Engineer: The target is the zinc-specific metallo-regulatory protein from Bacillota.

Target sequence: MTVEQALQLLKEKGYKYTGKREEMVRIFAQEKRYMSAREMLSRMQEEYPALSFDTVYRNLTLFTDLNIVEVTELGGERKYRFRCSMDEHHHHLICLSCGKTRHIRSCPLDGMFGQPDGFRITDHKFEIYGYCSDCEESHV

Starting antibody Fv, with VH and VL each numbered sequentially: VH: DVQLQESGPSLVKPSQTLSLTCSVTGDSVADDAWSWIRKFPGNRLEYMGYVDEYGDLFYNPSLKSRISITRDTSKNQYYLDLNSVTTEDTATYYCANTFKGYWGQGTLVTVSA VL: DIVLTQSPATLSVTPGNSVSLSCRASQSVFDGLHWYQQKSHESPRLLIKYVTQLMSGIPSRFSGSGSGTDFTLSINSVETEDFGMYFCQQYSPSTITFGGGTKLEIK

Modelled complex:
């Protein structure tokens, strides 16, 4: 997903362009990690000081519905990241402290089930959690 | 203090359009998301939709073909139109800002021949 | 579509005792879960938003917990003004739905 693709998808679905929506998309494209709605609000308030949490939350929900972002739960909190590819199947190493991600190039489940008769496999979930090197001294 | 007040007919005939107005004082319709919710006779709540500060709309998928929410920021009002009503649309209708917790008193609308 | 199942349907309690009200989602709603109170002949009153955020003016005896699919509203030392209906509500990318409610009544 590029910034231009995300903005074009919003337009195609009938959603108005705003500078706030563009800035949110640009922050996701820049950060390449899972972010909470509060982290996004903090970054956005540098340019938009009066921006509310509820507005950020509504836009993150919209971006999730349009598959512009992916969502997961870390520490009981919803976290969001920019979708790397509209069609690409991939898995992540996820830092439990800062939310930093790294791609796992190979699916360890790939080929494990084959092509089961009478069942069309559409998706699965496989993620690995830990701590990145920057955060490792905070956790034994 | 923020106040919301529903207004409109209390009785609508089947196949007609139900039209309600929400008048807002103490806050601006232009600056947040403003909703319509209804409560059926069995105490079941249904979120109908909202219009946000950008003018973008959310509609409950079950109502999407019949519902229209609009606003007039110069009057500080927003509106509900529900087309082609049936007796199943009999409910108490509320205008609200559900994220801030502001609700109108509600208005009972009965759909009957 | 996301179904919110509240239990029990009715909860009878003596004032002064503590209670917990359950809301279960048919799929994860993460932290997009809110709690309302509605007394007879009144509009709904928002108690808690985003699972744990207590609204201004709501007594501290109310608290929320949970994540994902299982959520709890707790009332520590129930008072007589707490009797009424309680609803959970979720906000997801595709729908906004309410639970069926729990009636809190005097035992």
């Amino acid at each position: 997903m590029t910034v231009e693709q995300a903005l074009q998808l919003l337009k195609e679905k009938g959603y108005k362009y705003t500078g706030k929506r563009e800035e949110m998309v640009r922050i996701f494209a820049q950060e390449k990690r899972y972010m909470s709605a509060r982290e996004m609000l903090s970054r956005m308030q540098e340019e938009y000081p009066a921006l509310s949490f509820d507005t950020v939350y509504r836009n993150l929900t919209l971006f999730t519905d349009l598959n512009i972002v992916e969502v997961t739960e870390l520490g009981g909190e919803r976290k969001y990241r920019f979708r790397c590819s509209m069609d690409e199947h991939h898995h992540h190493l996820i830092c439990l402290s800062c939310g930093k991600t790294r791609h796992i190039r190979s699916c360890p489940l790939d080929g494990m089930f084959g092509q089961p008769d009478g069942f069309r496999i559409t998706d699965h979930k496989f993620e690995i959690y830990g701590y990145c090197s920057d955060c490792e001294e905070s956790h034994v | 203090d923020v106040q919301l007040q529903e207004s409109g007919p209390s009785l609508v005939k089947p196949s007609q359009t139900l039209s309600l107005t929400c008048s807002v004082t103490g806050d601006s319709v232009a600056d947040d998301a403003w909703s319509w919710i209804r409560k059926f006779p069995g105490n079941r709540l249904e979120y109908m939709g909202y219009v946000d500060e950008y003018g973008d709309l959310f509609y409950n998928p079950s109502l999407k073909s019949r519902i229209s929410i609009t606003r007039d920021t110069s009057k500080n009002q927003y509106y509900l139109d529900l087309n082609s009503v049936t007796t199943e649309d009999t409910a108490t209708y509320y205008c609200a800002n559900t994220f801030k917790g502001y609700w109108g008193q509600g208005t009972l609308v009965t759909v009957s021949a | 579509d996301i179904v919110l199942t509240q239990s029990p349907a009715t909860l009878s309690v003596t004032p002064g005792n503590s209670v917990s009200l359950s809301c279960r989602a048919s799929q994860s709603v993460f932290d997009g879960l809110h709690w309302y109170q509605q007394k007879s002949h009144e509009s709904p009153r928002l108690l808690i938003k985003y699972v744990t955020q207590l609204m201004s003016g709501i007594p501290s005896r109310f608290s929320g917990s949970g994540s994902g699919t299982d959520f709890t509203l707790s009332i520590n030392s129930v008072e007589t003004e707490d009797f009424g209906m309680y609803f959970c509500q979720q906000y997801s990318p595709s729908t906004i739905t309410f639970g069926g409610g729990t009636k809190l009544e005097i035992k």

Analyst: All structures and binding changes here are computed predictions, not laboratory measurements.

Engineer: The first candidate combines VH Glu53Asp with VL Phe30Leu. How does it fare?

Analyst: It comes out far behind the starting design in the prediction. VH Glu53, in CDR-H2, hydrogen-bonds to target Thr55 and forms a salt bridge with target Arg58, while VL Phe30, in CDR-L1, rests against target Val71, Thr72, Glu73 and Arg78. The candidate has no reliable placement on the target. The smaller side chains may not reach their partners, but neither replacement can be blamed alone.

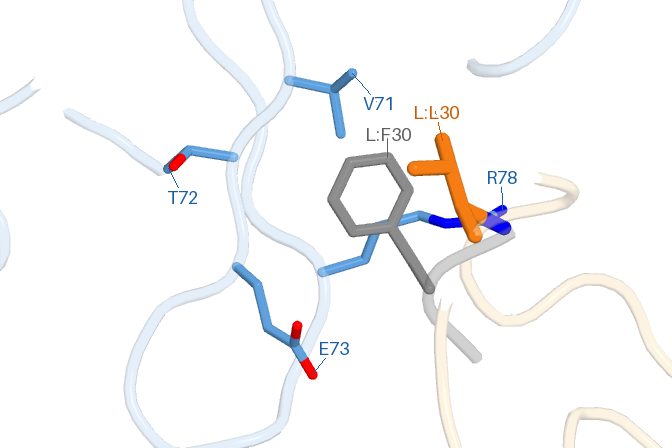
VL Phe30Leu, with the old side chain in gray, the new one in orange, and target Val71, Thr72, Glu73 and Arg78 in blue. Dashes in these pictures mark polar contacts in a single prediction; a bond that most other predictions lack is treated as absent in the text.

Engineer: What about VL Gln53Glu, in CDR-L2?

Analyst: That is predicted to be neutral, so the starting design stays. Glutamine only grazes target Arg38, whereas glutamate forms a salt bridge with it. The attraction may merely repay the cost of taking water away from the charges.

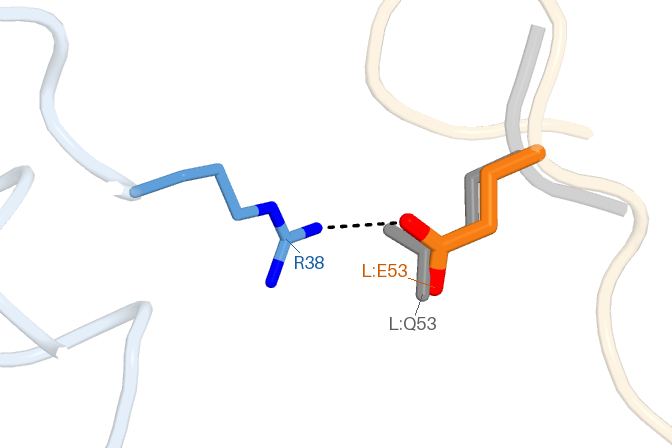
VL Gln53Glu beside target Arg38.

Engineer: And VL Pro93Glu, in CDR-L3?

Analyst: It comes out ahead in the prediction and becomes the best design so far. Proline lies against target Thr61, Thr64 and Asp65, while glutamate only brushes Thr61 and Asp65. Elsewhere, VH Phe58 gains contact with target Tyr15 and Leu62, and VL Tyr91 gains a backbone hydrogen bond to target Tyr57. Backbone hydrogen bonds from VH Tyr54 to target Lys16 and from VL Val29 to target Arg78 disappear. Removing the rigid proline may let the interface settle differently.

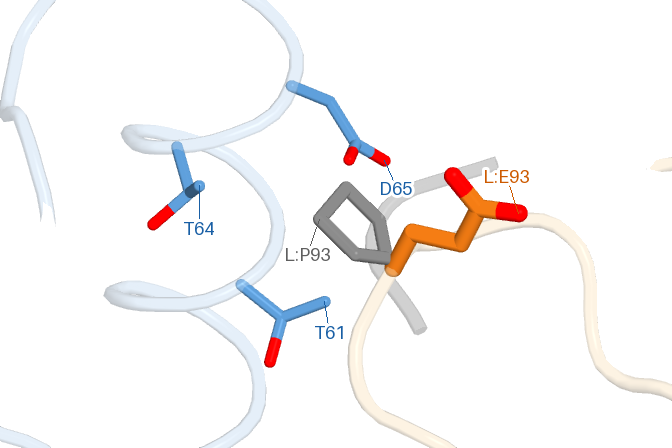
VL Pro93Glu with target Thr61, Thr64 and Asp65.

Engineer: With VL Glu93 carried forward, what does VH Phe99Tyr do?

Analyst: It is predicted to be strongly deleterious. This CDR-H3 phenylalanine sits against target Asp54 and Arg58, and with tyrosine no dependable complex emerges. The only addition is a hydroxyl, which may lack room or a hydrogen-bonding partner.

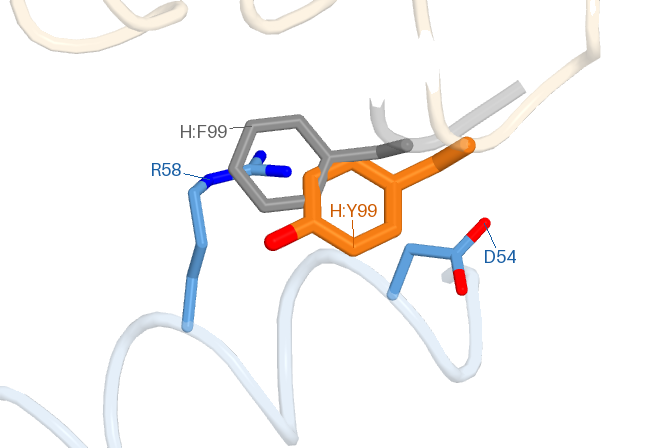
VH Phe99Tyr near target Asp54 and Arg58.

Engineer: How does VH Asp56Asn, in CDR-H2, compare?

Analyst: The prediction puts it behind the best design so far. Aspartate forms salt bridges with target Lys16 and Arg21. Asparagine keeps the contact with target Tyr15 and the hydrogen bond to the Lys16 backbone, but loses those bridges and the packing against Lys16. Since the shapes are so similar, the negative charge is probably what matters.

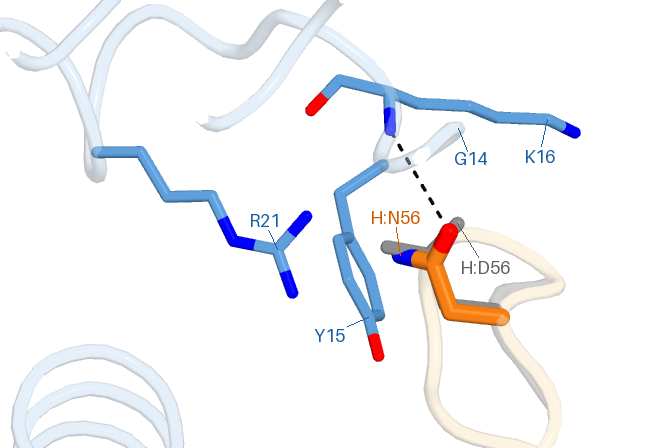
VH Asp56Asn with target Gly14, Tyr15, Lys16 and Arg21.

Engineer: What happens with VH Glu53Tyr?

Analyst: This candidate falls far behind in the prediction. Glutamate engages target Thr55 and Arg58, whereas the tyrosine version cannot be placed with confidence. A bulky, neutral ring is presumably a poor substitute for a carboxylate facing arginine.

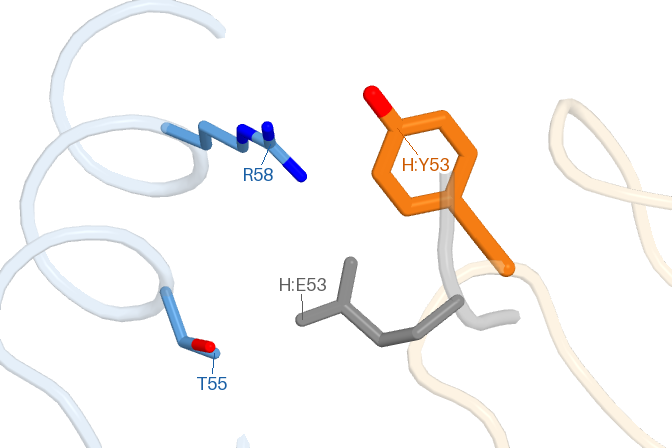
VH Glu53Tyr beside target Thr55 and Arg58.

Engineer: And VH Ala33Lys together with VH Phe58Val?

Analyst: The pair is predicted to be highly deleterious. VH Ala33, in CDR-H1, touches target Arg58, and VH Phe58, in CDR-H2, leans on target Tyr15 and Leu62. The new binding arrangement is uncertain. Lysine could crowd and repel the arginine, and valine could give up hydrophobic contact, but their effects cannot be separated.

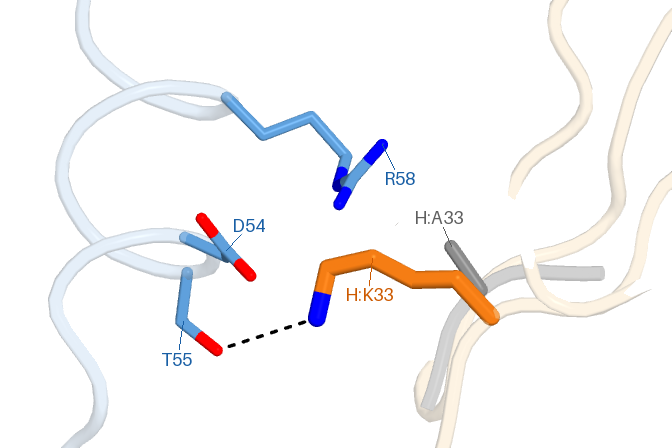
VH Ala33Lys with target Asp54, Thr55 and Arg58.

Engineer: What about VH Ala33Leu with VL Glu93Pro?

Analyst: That comes out behind in the prediction. Leucine contacts target Arg58 as alanine does, and the restored proline rests on target Thr61, which glutamate only skims. However, VH Asp32 and VH Tyr50 lose their contacts with target Arg58, and VH Asp52 loses its salt bridge to target Arg21. Undoing the earlier gain at VL position 93 might account for the result, so leucine's own effect is unclear.

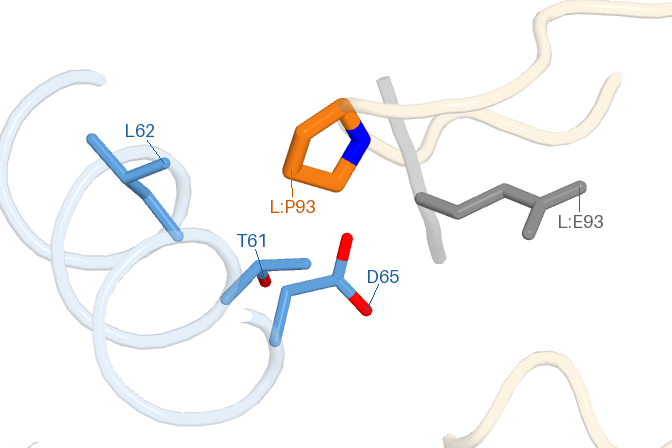
VL Glu93Pro with target Thr61, Leu62 and Asp65, the old binder laid onto the new pose.

Engineer: How does VH Glu53Ser do?

Analyst: It is predicted to be strongly deleterious. No trustworthy arrangement replaces the one in which glutamate holds target Thr55 and Arg58. Serine can hydrogen-bond, but it is short and uncharged. With small and large neutral residues both faring badly, and aspartate appearing in another unfavorable candidate, this position seems to need charge and possibly reach.

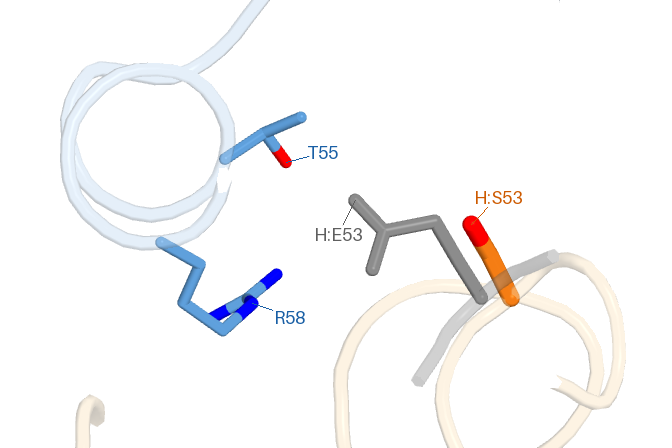
VH Glu53Ser with target Thr55 and Arg58, the variant laid onto the earlier design's pose.

Engineer: And VH Asp56Val?

Analyst: The prediction leaves it far behind. Aspartate pairs with target Lys16 and Arg21 and bonds to the Lys16 backbone, while valine yields no convincing complex. Valine lacks both the charge and the hydrogen-bonding ability that asparagine retains, which may explain the larger setback.

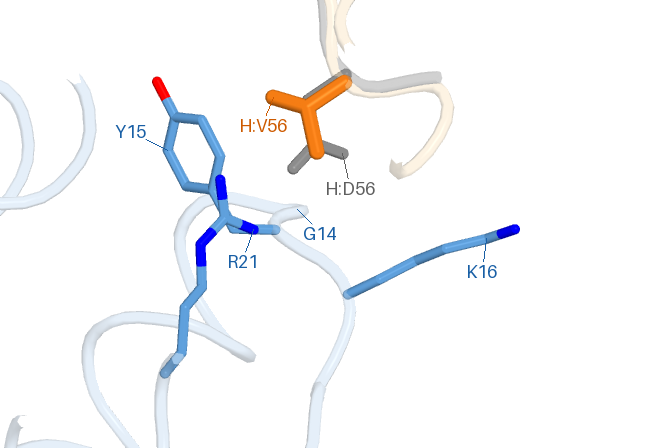
VH Asp56Val among target Gly14, Tyr15, Lys16 and Arg21.

Engineer: What does VL Gly32Arg do in CDR-L1?

Analyst: Its predicted effect is severely deleterious. Glycine makes only glancing contact with target Tyr57, and the arginine version has no reliable placement. A long, charged side chain may simply not fit there.

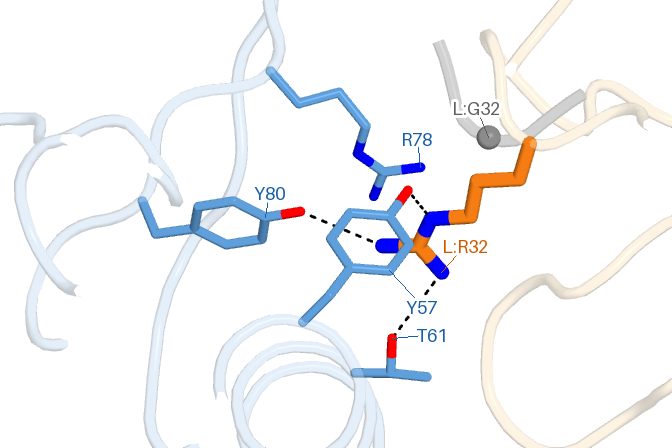
VL Gly32Arg with target Tyr57, Thr61, Arg78 and Tyr80.

Engineer: How about VH Tyr54Val combined with VL Tyr91Lys?

Analyst: Together they come out far behind in the prediction. VH Tyr54, in CDR-H2, lies against target Thr18 and Arg21. VL Tyr91, in CDR-L3, contacts target Tyr57, Arg58 and Thr61 and makes a backbone hydrogen bond to Tyr57. The candidate's geometry is too uncertain to read. Lost aromatic surface or a positive charge near target Arg58 could be responsible, but neither replacement is isolated.

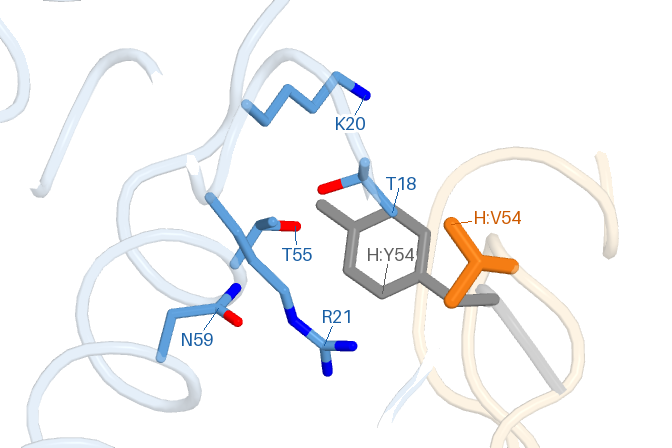
VH Tyr54Val with target Thr18, Lys20, Arg21, Thr55 and Asn59.

Engineer: What about VL Phe30Tyr?

Analyst: It comes out about level in the prediction and is not kept. In the best design so far, phenylalanine contacts target Glu73 and Arg78, and tyrosine adds target Val71 and Thr72. This site seems to accept either ring, with no evident benefit from the wider contact.

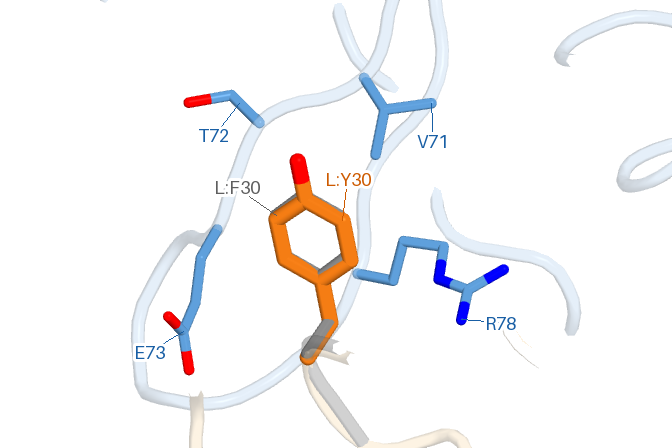
VL Phe30Tyr beside target Val71, Thr72, Glu73 and Arg78.

Engineer: And VH Asp32Ser with VL Tyr50Asn?

Analyst: That combination is predicted to be deleterious. In CDR-H1, aspartate's salt bridge to target Arg58 gives way to a faint touch from serine. In CDR-L2, tyrosine sits against target Phe53 and Tyr57, whereas asparagine finds no consistent partner. VH Asp56 also loses its hydrogen bond to the target Lys16 backbone, and VH Phe58 loses contact with target Leu62. The missing aromatic packing is a plausible cause, though either replacement could contribute.

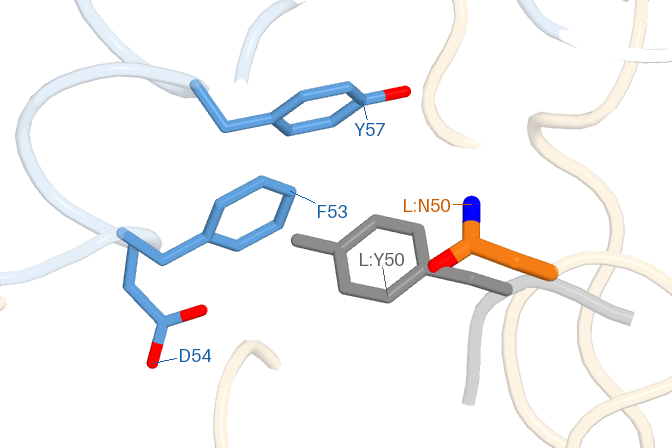
VL Tyr50Asn with target Phe53, Asp54 and Tyr57.

Engineer: How about VH Tyr54Trp combined with VL Asp31Glu?

Analyst: The pair is predicted to be beneficial, and both enter the best design so far. Tryptophan keeps tyrosine's contacts with target Thr18 and Arg21 and extends to target Lys20, Thr55 and Asn59. In CDR-L1, aspartate only grazes target Tyr57, Gly76, Glu77 and Arg78, while the longer glutamate hydrogen-bonds to the Arg78 backbone, despite approaching the like charge of Glu77. The broader ring, the new bond or both may supply the gain.

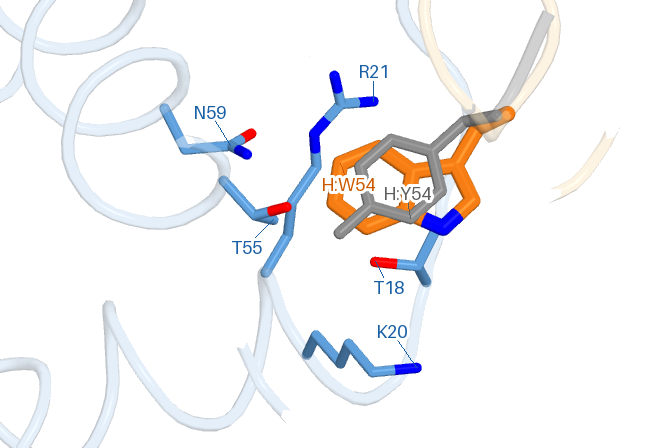
VH Tyr54Trp with target Thr18, Lys20, Arg21, Thr55 and Asn59.

Engineer: From that design, what does VH Ala33Pro do?

Analyst: The predicted effect is neutral, so alanine stays. Proline touches target Arg58 as alanine does. The VH Asp32 salt bridge to target Arg58, the VH Glu53 hydrogen bond to target Thr55 and the VH Trp54 contact with target Lys20 all disappear. The contacts do not explain why those losses cost so little.

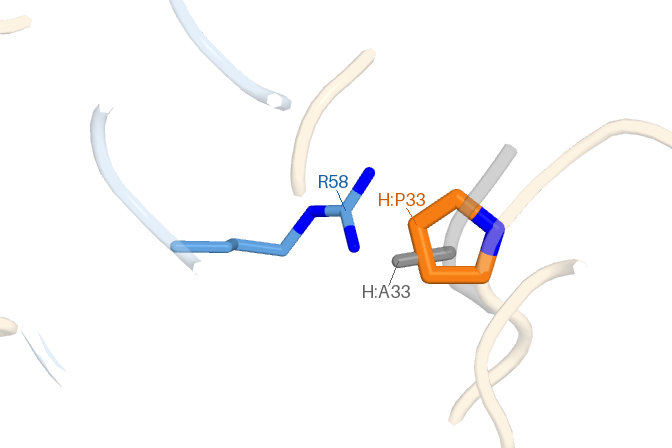
VH Ala33Pro beside target Arg58.

Engineer: And VL Tyr91Val?

Analyst: It comes out ahead in the prediction and is kept. Valine still rests on target Tyr57, but gives up the backbone hydrogen bond to it and the contacts with target Arg58 and Thr61. VH Asp32 also loses its salt bridge to target Arg58. A compact, nonpolar side chain might ease crowding, though the contacts alone do not account for the gain.

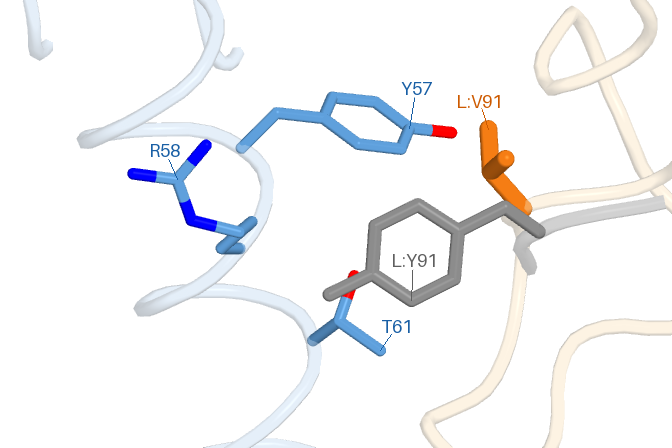
VL Tyr91Val with target Tyr57, Arg58 and Thr61.

Engineer: Which design is best overall?

Analyst: The one carrying VH Tyr54Trp with VL Asp31Glu, Tyr91Val and Pro93Glu. It comes out far ahead of the start in the prediction, with a confidently modelled interface.

Final sequence: VH: DVQLQESGPSLVKPSQTLSLTCSVTGDSVADDAWSWIRKFPGNRLEYMGYVDEWGDLFYNPSLKSRISITRDTSKNQYYLDLNSVTTEDTATYYCANTFKGYWGQGTLVTVSA VL: DIVLTQSPATLSVTPGNSVSLSCRASQSVFEGLHWYQQKSHESPRLLIKYVTQLMSGIPSRFSGSGSGTDFTLSINSVETEDFGMYFCQQVSESTITFGGGTKLEIK

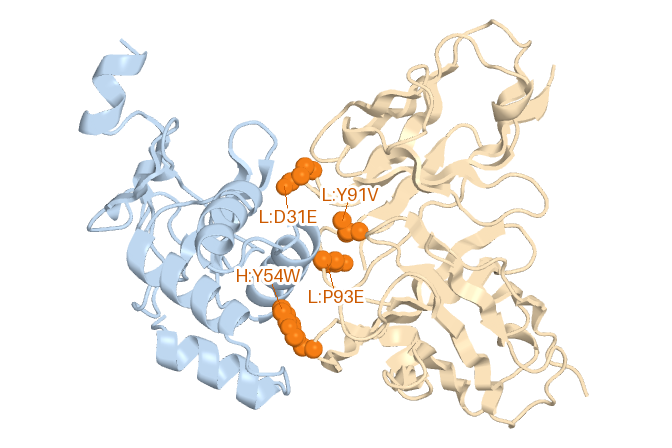
The whole final complex, with the target in pale blue, the binder in pale orange and the side chains that differ from the start as orange spheres.

Engineer: What does this target want from a binder?

Analyst: The predictions favor an acidic CDR-H2 facing the target's basic residues: VH Glu53 for Arg58, VH Asp56 for Lys16 and Arg21, and VH Asp52 also meeting Arg21. Around those charges they favor aromatic packing, with VH Trp54 spanning target Thr18 and its neighbors, VH Phe58 on target Tyr15 and Leu62, VH Phe99 on target Asp54 and Arg58, and VL Tyr50 on target Phe53 and Tyr57. Of these rings, only VH Phe99 is tested alone.

Elsewhere in VL, they favor valine over tyrosine at 91 and glutamate over proline at 93, and accept phenylalanine or tyrosine at 30. VL Glu31 is supported only in company with VH Trp54.

They argue against removing the charge at VH 53 or 56, adding a hydroxyl at VH 99, putting arginine at VL 32 and, less certainly, placing lysine near target Arg58. Extra contact is not reliably rewarded: a new salt bridge can be neutral, and a smaller side chain can come out ahead in the prediction.